# Fitting a minibinder to a histidine triad protein

A protein surface that mixes arginines with small nonpolar side chains poses a double chemical problem. A binder must accommodate charged groups that are already well solvated by water, and it must also fit the hydrocarbon beside them. The site considered here, on a histidine triad (HIT) family protein from Salipiger, presented such a mixture across its loops and helices.

Target sequence: MQPDCLFCDISRGRSLADVVFQDRRFIAFADRAPIRPGHLQIVPRTHVACFDELAPPLAGGLIRLGQRLAKVLKAEYRVDRVGFVLTGNDVPHVHAHLIPMHESTDITSRRYIPLDEVPFHPPEPVPREALAETAERLRARLAACETAA

Starting minibinder, 87 residues: SMTIEEFEREESRAWIKAWVAKQEGVFTVIWISPEGEEETEIYNHEQMVEKIKKMSDKLFDDFETGFYEFLDSKQPKHNYIIVVPLQ

Computed backbone of the complex, before any changes:
């Protein structure tokens, strides 16, 4: 537990949250600045900074809770799709977003920048040889890693 | 008729037992009662596996939380697991 972590404080009851679900491993609460109505965050109660550092049962539990809550959001908001997003490091405590999607671009954030002000800048394609080289290096590193046991 | 909760508990129990079985040294488990009393037990890895196997579901849920806190600890010393009642 980290003393200056908002999500640890929420998990311990030290900060107010609009809790939708909690159990021994997770707490899920309504986002106070939602992208769409029903936008939730799910956090593990234990302080884990990065997704890859979650113990496997916690990683699996996070995804399964997301599935369960997404079904609830679909029923409540009558949407065809719910986005599940693990975001960056604003708070170094793993947190996933569940966002009811009314439009195909809801997670892409075009709503925060007017479209006519955003020039189209497609990512520059990587040359095929460089991409193959990257894949080979990553395959070699993965093969050397003992986590695949 | 296994519930999702039962499945996840048994998944966690199995993973933690497998993880513990691969370790060396001893585990110091500090059990804290709802009244705040501490009781310390020391297990080698075989004894720890057997203890985890025999825990009631309620005791295991308390233990699992302490175990994940232990795993995420940055203190590179003895295997200290502090178990606090969840409720």
């Amino acid at each position: 537990m980290q003393p200056d972590c908002l999500f640890c404080d929420i998990s311990r009851g030290r900060s107010l949250a609009d809790v939708v679900f909690q159990d021994r491993r997770f707490i899920a609460f309504a986002d106070r600045a939602p992208i769409r109505p029903g936008h939730l965050q799910i956090v593990p109660r234990t302080h884990v900074a990065c997704f890859d550092e979650l113990a496997p049962p916690l990683a699996g539990g996070l995804i399964r809770l997301g599935q369960r809550l997404a079904k609830v959001l679909k029923a409540e908001y009558r949407v065809d799709r719910v986005g599940f997003v693990l975001t960056g490091n604003d708070v170094p405590h793993v947190h996933a977003h569940l966002i009811p999607m009314h439009e195909s671009t809801d997670i892409t954030s075009r709503r925060y920048i007017p479209l006519d002000e955003v020039p189209f800048h497609p990512p520059e394609p990587v040359p095929r040889e460089a991409l193959a080289e990257t894949a080979e290096r990553l395959r070699a590193r993965l093969a050397a890693c003992e986590t695949a046991a | 008729s296994m519930t999702i909760e039962e499945f996840e508990r048994e998944e966690s129990r199995a993973w933690i037992k497998a993880w513990v079985a691969k370790q060396e040294g001893v585990f110091t488990v500090i059990w804290i009662s709802p009244e705040g009393e501490e009781e310390t037990e020391i297990y080698n890895h075989e004894q720890m596996v057997e203890k985890i196997k025999k825990m009631s579901d309620k005791l295991f849920d308390d233990f699992e939380t302490g175990f994940y806190e232990f795993l995420d600890s940055k203190q590179p010393k003895h295997n200290y697991i502090i178990v606090v009642p969840l409720q």

All structures were computed, and each change in binding is a prediction rather than a measurement.

In the starting model, binder helix 1 faced the target's Arg25, Arg64 and the stretch from Ala55 to Pro57. Binder helix 3 met the target's Arg12, Thr46, Ala55 and Leu58, and both helices approached target Arg24. Each trial made one substitution in the running best and was compared with it.

## The surface around target Arg24 and Pro57

Trial 1 made the substitution D61A in binder helix 3, where Asp61 lay against target Arg24 and formed a salt bridge with it. The change was predicted to weaken binding greatly. The variant could not be placed on the target with confidence, so its contacts were unknown. Alanine has neither the charge nor the reach of aspartate, and losing both probably removed an anchor.

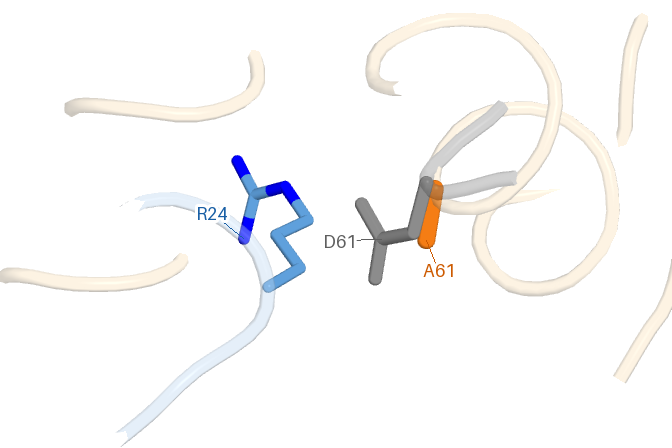
D61A beside target Arg24, with the variant laid onto the earlier design's pose; the old side chain is gray, the new one orange and target residues blue. These views use one predicted model apiece and draw its polar contacts as dashes; the discussion ignores those that don't recur across predictions.

In trial 2, S12R replaced a small serine in binder helix 1 that rested on target Pro57. A large reduction in affinity was expected, and no reliable bound arrangement emerged. A long, positive side chain may have been hard to fit so close to the target, particularly with target arginines nearby.

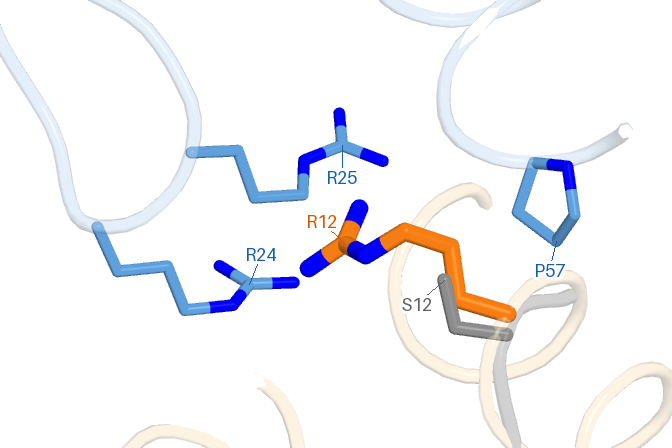
S12R, overlaid on the earlier design's pose, with target Arg24, Arg25 and Pro57.

Trial 3 returned to binder Asp61, the salt-bridge partner of target Arg24, with D61I. This substitution was predicted to weaken binding, although less severely than alanine had. The position of the binder was again uncertain. The result suggested that nonpolar bulk could not fully replace the carboxylate.

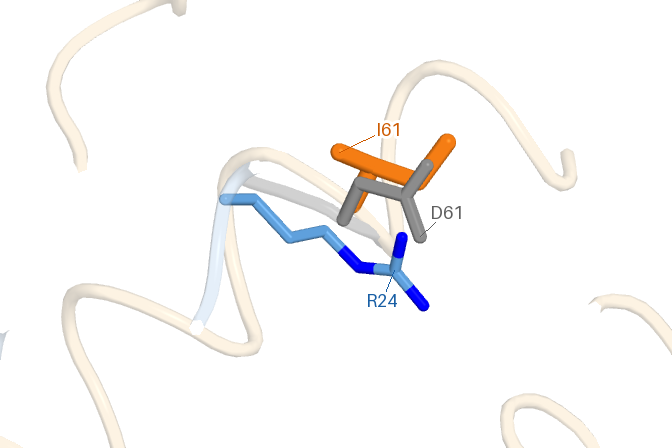
D61I shown with target Arg24.

Arg9 in binder helix 1 held its positive charge close to that of target Arg24, and trial 4 exchanged it through R9H. Predicted binding stayed about the same. His9 lay against target Arg24 and hydrogen-bonded to it, while binder Glu11 gained contact with target Pro57. These apparently favorable changes brought no clear benefit, perhaps because the original repulsion had been mild, and Arg9 was retained.

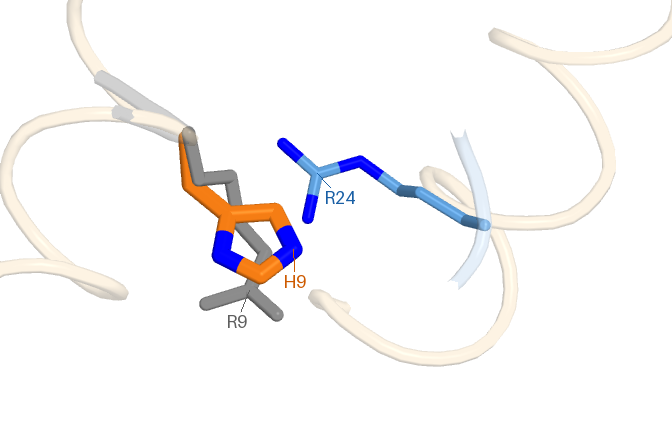
R9H shown with target Arg24.

## Helix 3 and the loop around target Thr46

Trial 5 introduced T65H in binder helix 3, where threonine only grazed the target's Arg24 and Thr46. Affinity was expected to remain essentially unchanged. The larger histidine reached target Arg45, but that contact seemed to add little. The starting design remained the running best.

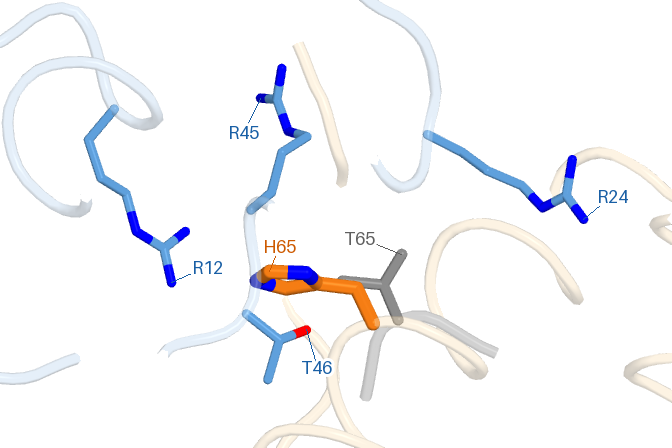
T65H among target Arg12, Arg24, Arg45 and Thr46.

One helical turn farther along, binder Glu69 formed a salt bridge with target Arg12 and leaned on target Thr46. Trial 6 shortened it by a methylene group with E69D. The substitution was predicted to strengthen binding, and the variant became the running best.

Asp69 kept the salt bridge and formed a hydrogen bond to target Thr46. Elsewhere, binder Glu11 settled against target Pro57, binder Glu64 against target Arg24, and a backbone hydrogen bond linked binder Tyr68 with target Thr46. The shorter acid probably placed its carboxylate better for the threonine, with less flexibility to lose on binding.

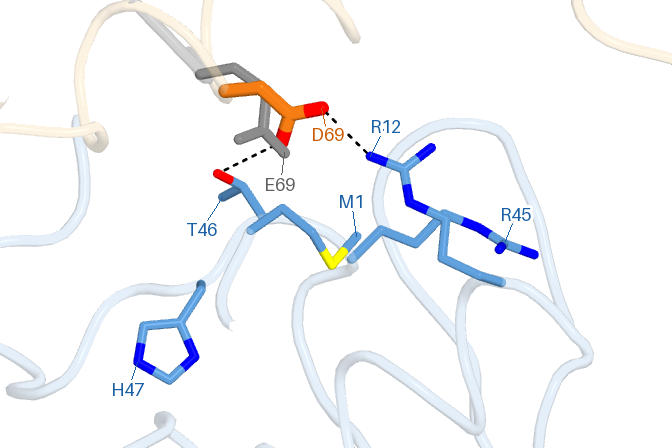
E69D with target Met1, Arg12, Arg45, Thr46 and His47.

## The binder loop and strand outside the contact surface

Trial 7 tested H78E at a binder loop position that had no persistent contact with the target. The prediction showed no appreciable change in binding, and the substitution was not kept. Glu78 likewise found no partner. The packing of binder Glu64 on target Arg24 disappeared, as did the backbone hydrogen bond between binder Tyr68 and target Thr46, suggesting that neither was essential.

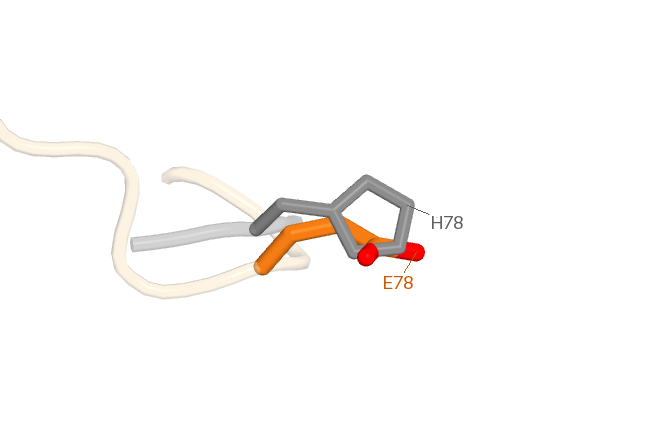
H78E, with no target residue near enough to be drawn.

In trial 8, V83Y put an aromatic ring on binder strand 3, in place of a valine that made no steady contact with the target. This was expected to enhance affinity, and it was carried forward with E69D.

Tyr83 did not engage the target either. The model also lost the salt bridge from binder Asp69 to target Arg12, along with the packing of binder Glu64 on target Arg24 and of binder Asp72 on target Val48. The contacts therefore did not explain the gain, although an indirect effect on the binder's fold was possible.

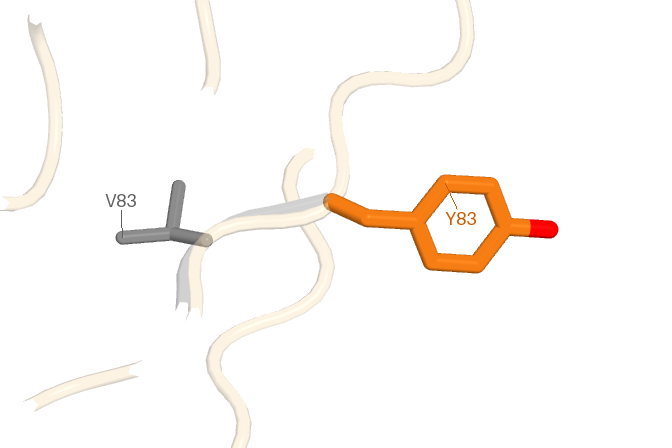
V83Y, with the old binder laid onto the new pose and no target residue near enough to be drawn.

## The target surface from Thr46 to Leu58

Trial 9 made the substitution D72L in binder helix 3, where aspartate rested against target His47. Leucine was predicted to weaken binding and was set aside. It contacted the target's Thr46 and Val48, but binder Asp69 lost its hydrogen bond to target Thr46, and binder Lys74 lost a salt bridge with target Glu53. The bulky side chain may have gained its packing at the expense of more useful polar interactions nearby.

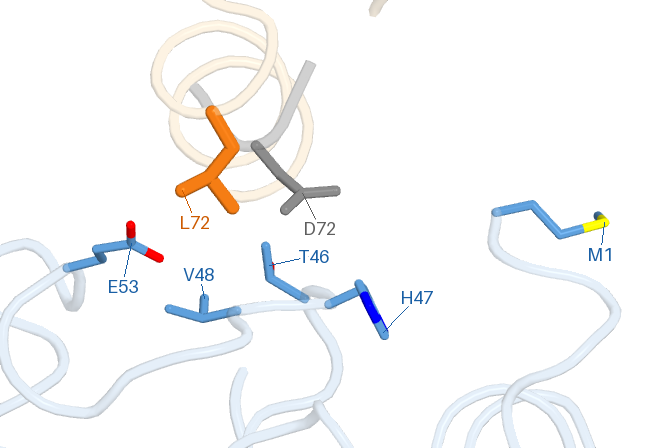
D72L with target Met1, Thr46, His47, Val48 and Glu53.

Binder Tyr68, also in helix 3, lay across the target's Ala55 and Leu58 and shared a backbone hydrogen bond with target Thr46. Trial 10 replaced it through Y68Q. Affinity was expected to fall sharply, and the modelling gave no trustworthy placement of the binder. A flexible, polar glutamine was probably a poor replacement for a broad ring on this nonpolar patch.

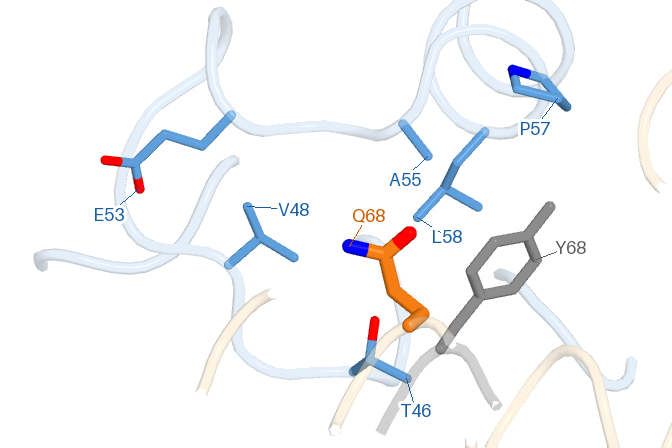
Y68Q with target Thr46, Val48, Glu53, Ala55, Pro57 and Leu58.

Trial 11 revisited binder Asp72, still in contact with target His47, with D72A. The change was predicted to strengthen binding and joined E69D and V83Y in the running best. Ala72 only brushed the target's Thr46, His47 and Val48, so new packing was an unlikely explanation. Taken with the leucine result, this suggested that a small side chain suited the position: alanine may have avoided the cost of partly desolvating an acid without disturbing its neighbors.

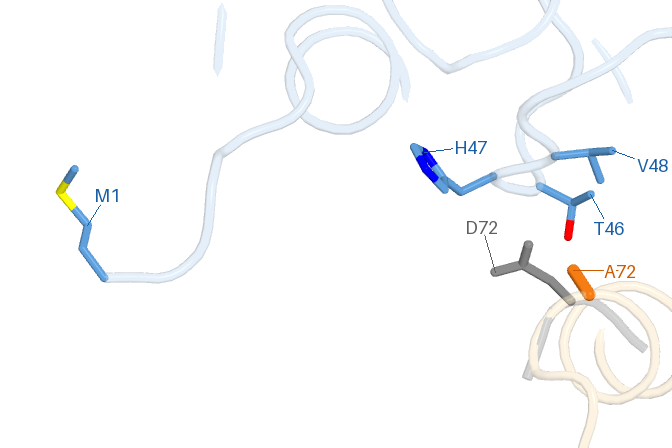
D72A with target Met1, Thr46, His47 and Val48.

In trial 12, W15L altered the tryptophan in binder helix 1 that covered the target's Ala55, Pro56 and Pro57. It was expected to reduce affinity greatly, so tryptophan stayed. Leu15 still met the prolines but no longer reached target Ala55. Binder Glu8 and Glu11 lost their packing on target Arg25 and Pro57, respectively. New contacts from binder Ser12 to target Pro57, and from binder Tyr68 to target Arg25 and Thr46, did not compensate. The wide indole ring apparently spanned this surface in a way that leucine could not.

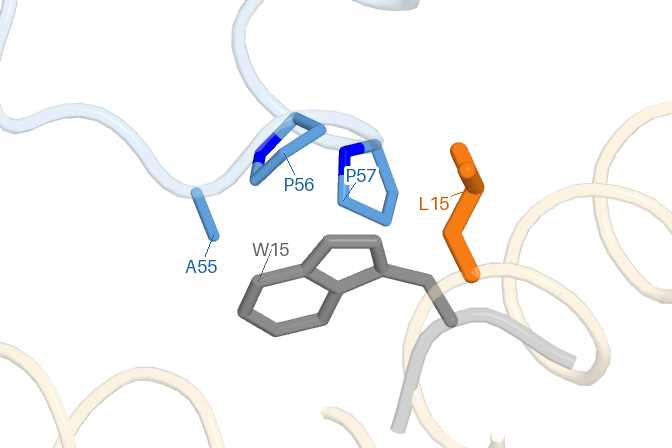
W15L with target Ala55, Pro56 and Pro57.

## Charged positions along the binder helices

Trial 13 used D61R to reverse the charge of binder Asp61, which paired with target Arg24. The reversal was predicted to weaken binding. Arg61 still lay against target Arg24 but could form no salt bridge, and binder Arg9 no longer sat close to that arginine. Every replacement tried at position 61 had thus fared worse than aspartate, pointing to a need for the acid. Charge alone did not explain their order, since alanine did more harm than arginine or isoleucine; larger side chains may have recovered some packing.

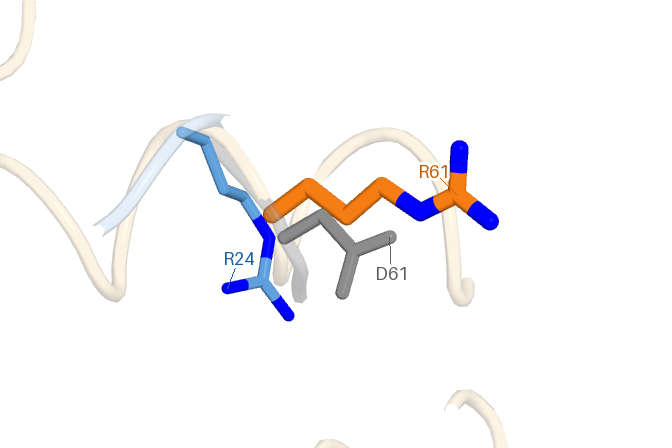
D61R shown with target Arg24.

Glu8 in binder helix 1 lay against the target's Arg25 and Arg64 and formed salt bridges with them. Trial 14 changed it with E8K, which was expected to reduce affinity by a large margin. Lys8 brought a positive charge near the target's Arg25 and Arg68, and binder Glu11 lost contact with target Pro57. Exchanging attraction for repulsion was the likely cause.

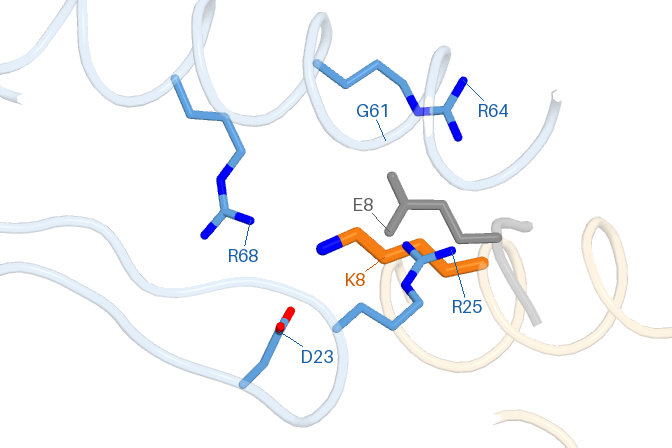
E8K with target Asp23, Arg25, Gly61, Arg64 and Arg68.

Trial 15 applied D69M to the binder aspartate that hydrogen-bonded to target Thr46. Weaker binding was predicted, and aspartate was retained. Methionine touched target Met1 and gave up the hydrogen bond. Because aspartate had outperformed both glutamate and methionine, a short side chain able to bond to the threonine seemed to be the useful feature.

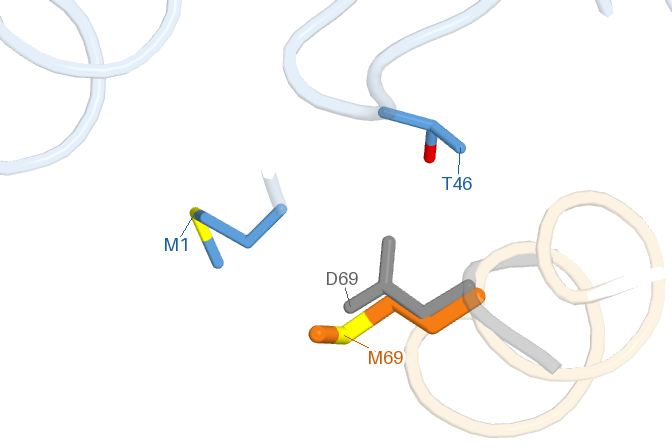
D69M with target Met1 and Thr46.

In trial 16, K22R exchanged one positive side chain for another in binder helix 1, where lysine skimmed the target's Thr147 and Ala149. Expected affinity was about the same, and the running best did not change. Arg22 made no lasting contact with the target, consistent with a peripheral position that contributed little with either residue.

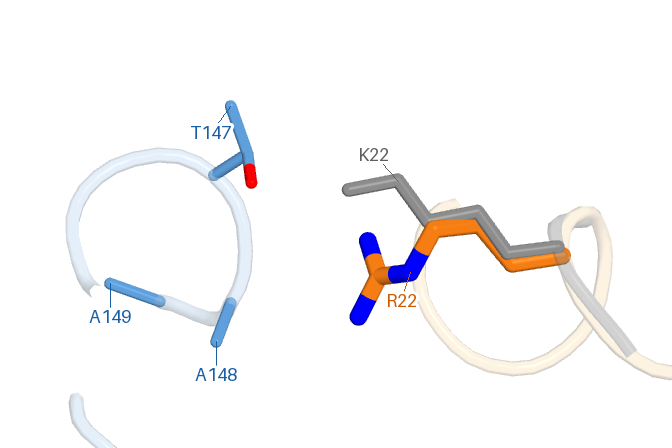
K22R with target Thr147, Ala148 and Ala149.

Trial 17 tested E8Y, placing a neutral aromatic residue where binder Glu8 paired with the target's Arg25 and Arg64. This was predicted to weaken binding severely. Tyr8 rested on target Arg64 and hydrogen-bonded to it but did not engage target Arg25, and binder Glu11 again lost contact with target Pro57. Since neutral and positive replacements both fared badly, loss of the carboxylate probably mattered even without added repulsion.

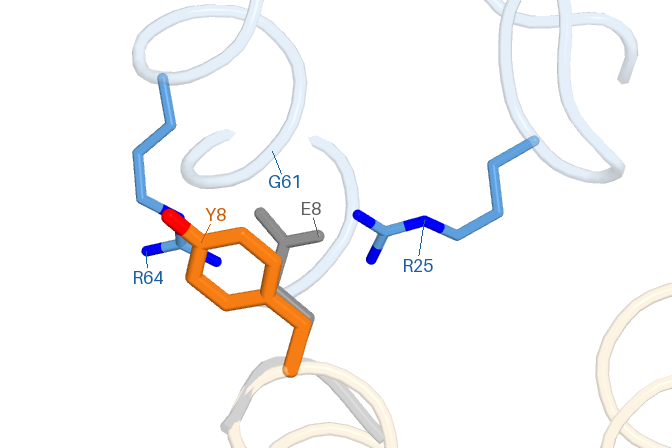
E8Y with target Arg25, Gly61 and Arg64.

## The interface as a whole

The best design overall was the variant from trial 11, carrying E69D, D72A and V83Y. Together, these substitutions were predicted to strengthen binding greatly relative to the starting design.

Final sequence: SMTIEEFEREESRAWIKAWVAKQEGVFTVIWISPEGEEETEIYNHEQMVEKIKKMSDKLFDDFETGFYDFLASKQPKHNYIIYVPLQ

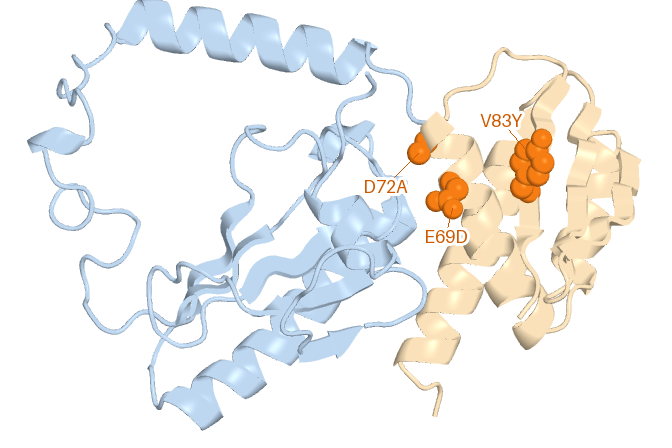
The whole final complex, with the target in pale blue, the binder in pale orange and the side chains that differ from the start as orange spheres.

The predictions favored a binder that met this target's arginines with acids and its nonpolar patch with aromatic rings. The main acidic anchors were binder Glu8, facing target Arg25 and Arg64, and binder Asp61, facing target Arg24. Binder Trp15 and Tyr68 together covered the target from Ala55 to Leu58. Salt bridges from binder Glu11, Glu64 and Lys74 to target Arg64, Arg24 and Glu53, respectively, also appeared in the final model, although no trial substituted those residues.

Beside target Thr46, the predictions preferred compact binder residues: a hydrogen-bonding aspartate at position 69 and alanine at position 72. They also favored tyrosine at binder position 83, for reasons the contacts left open. The binder changes they disfavored were removing the acids at positions 8, 61 and 69, trading the rings at 15 and 68 for smaller side chains, and introducing a long cation at 12 or a bulky leucine at 72.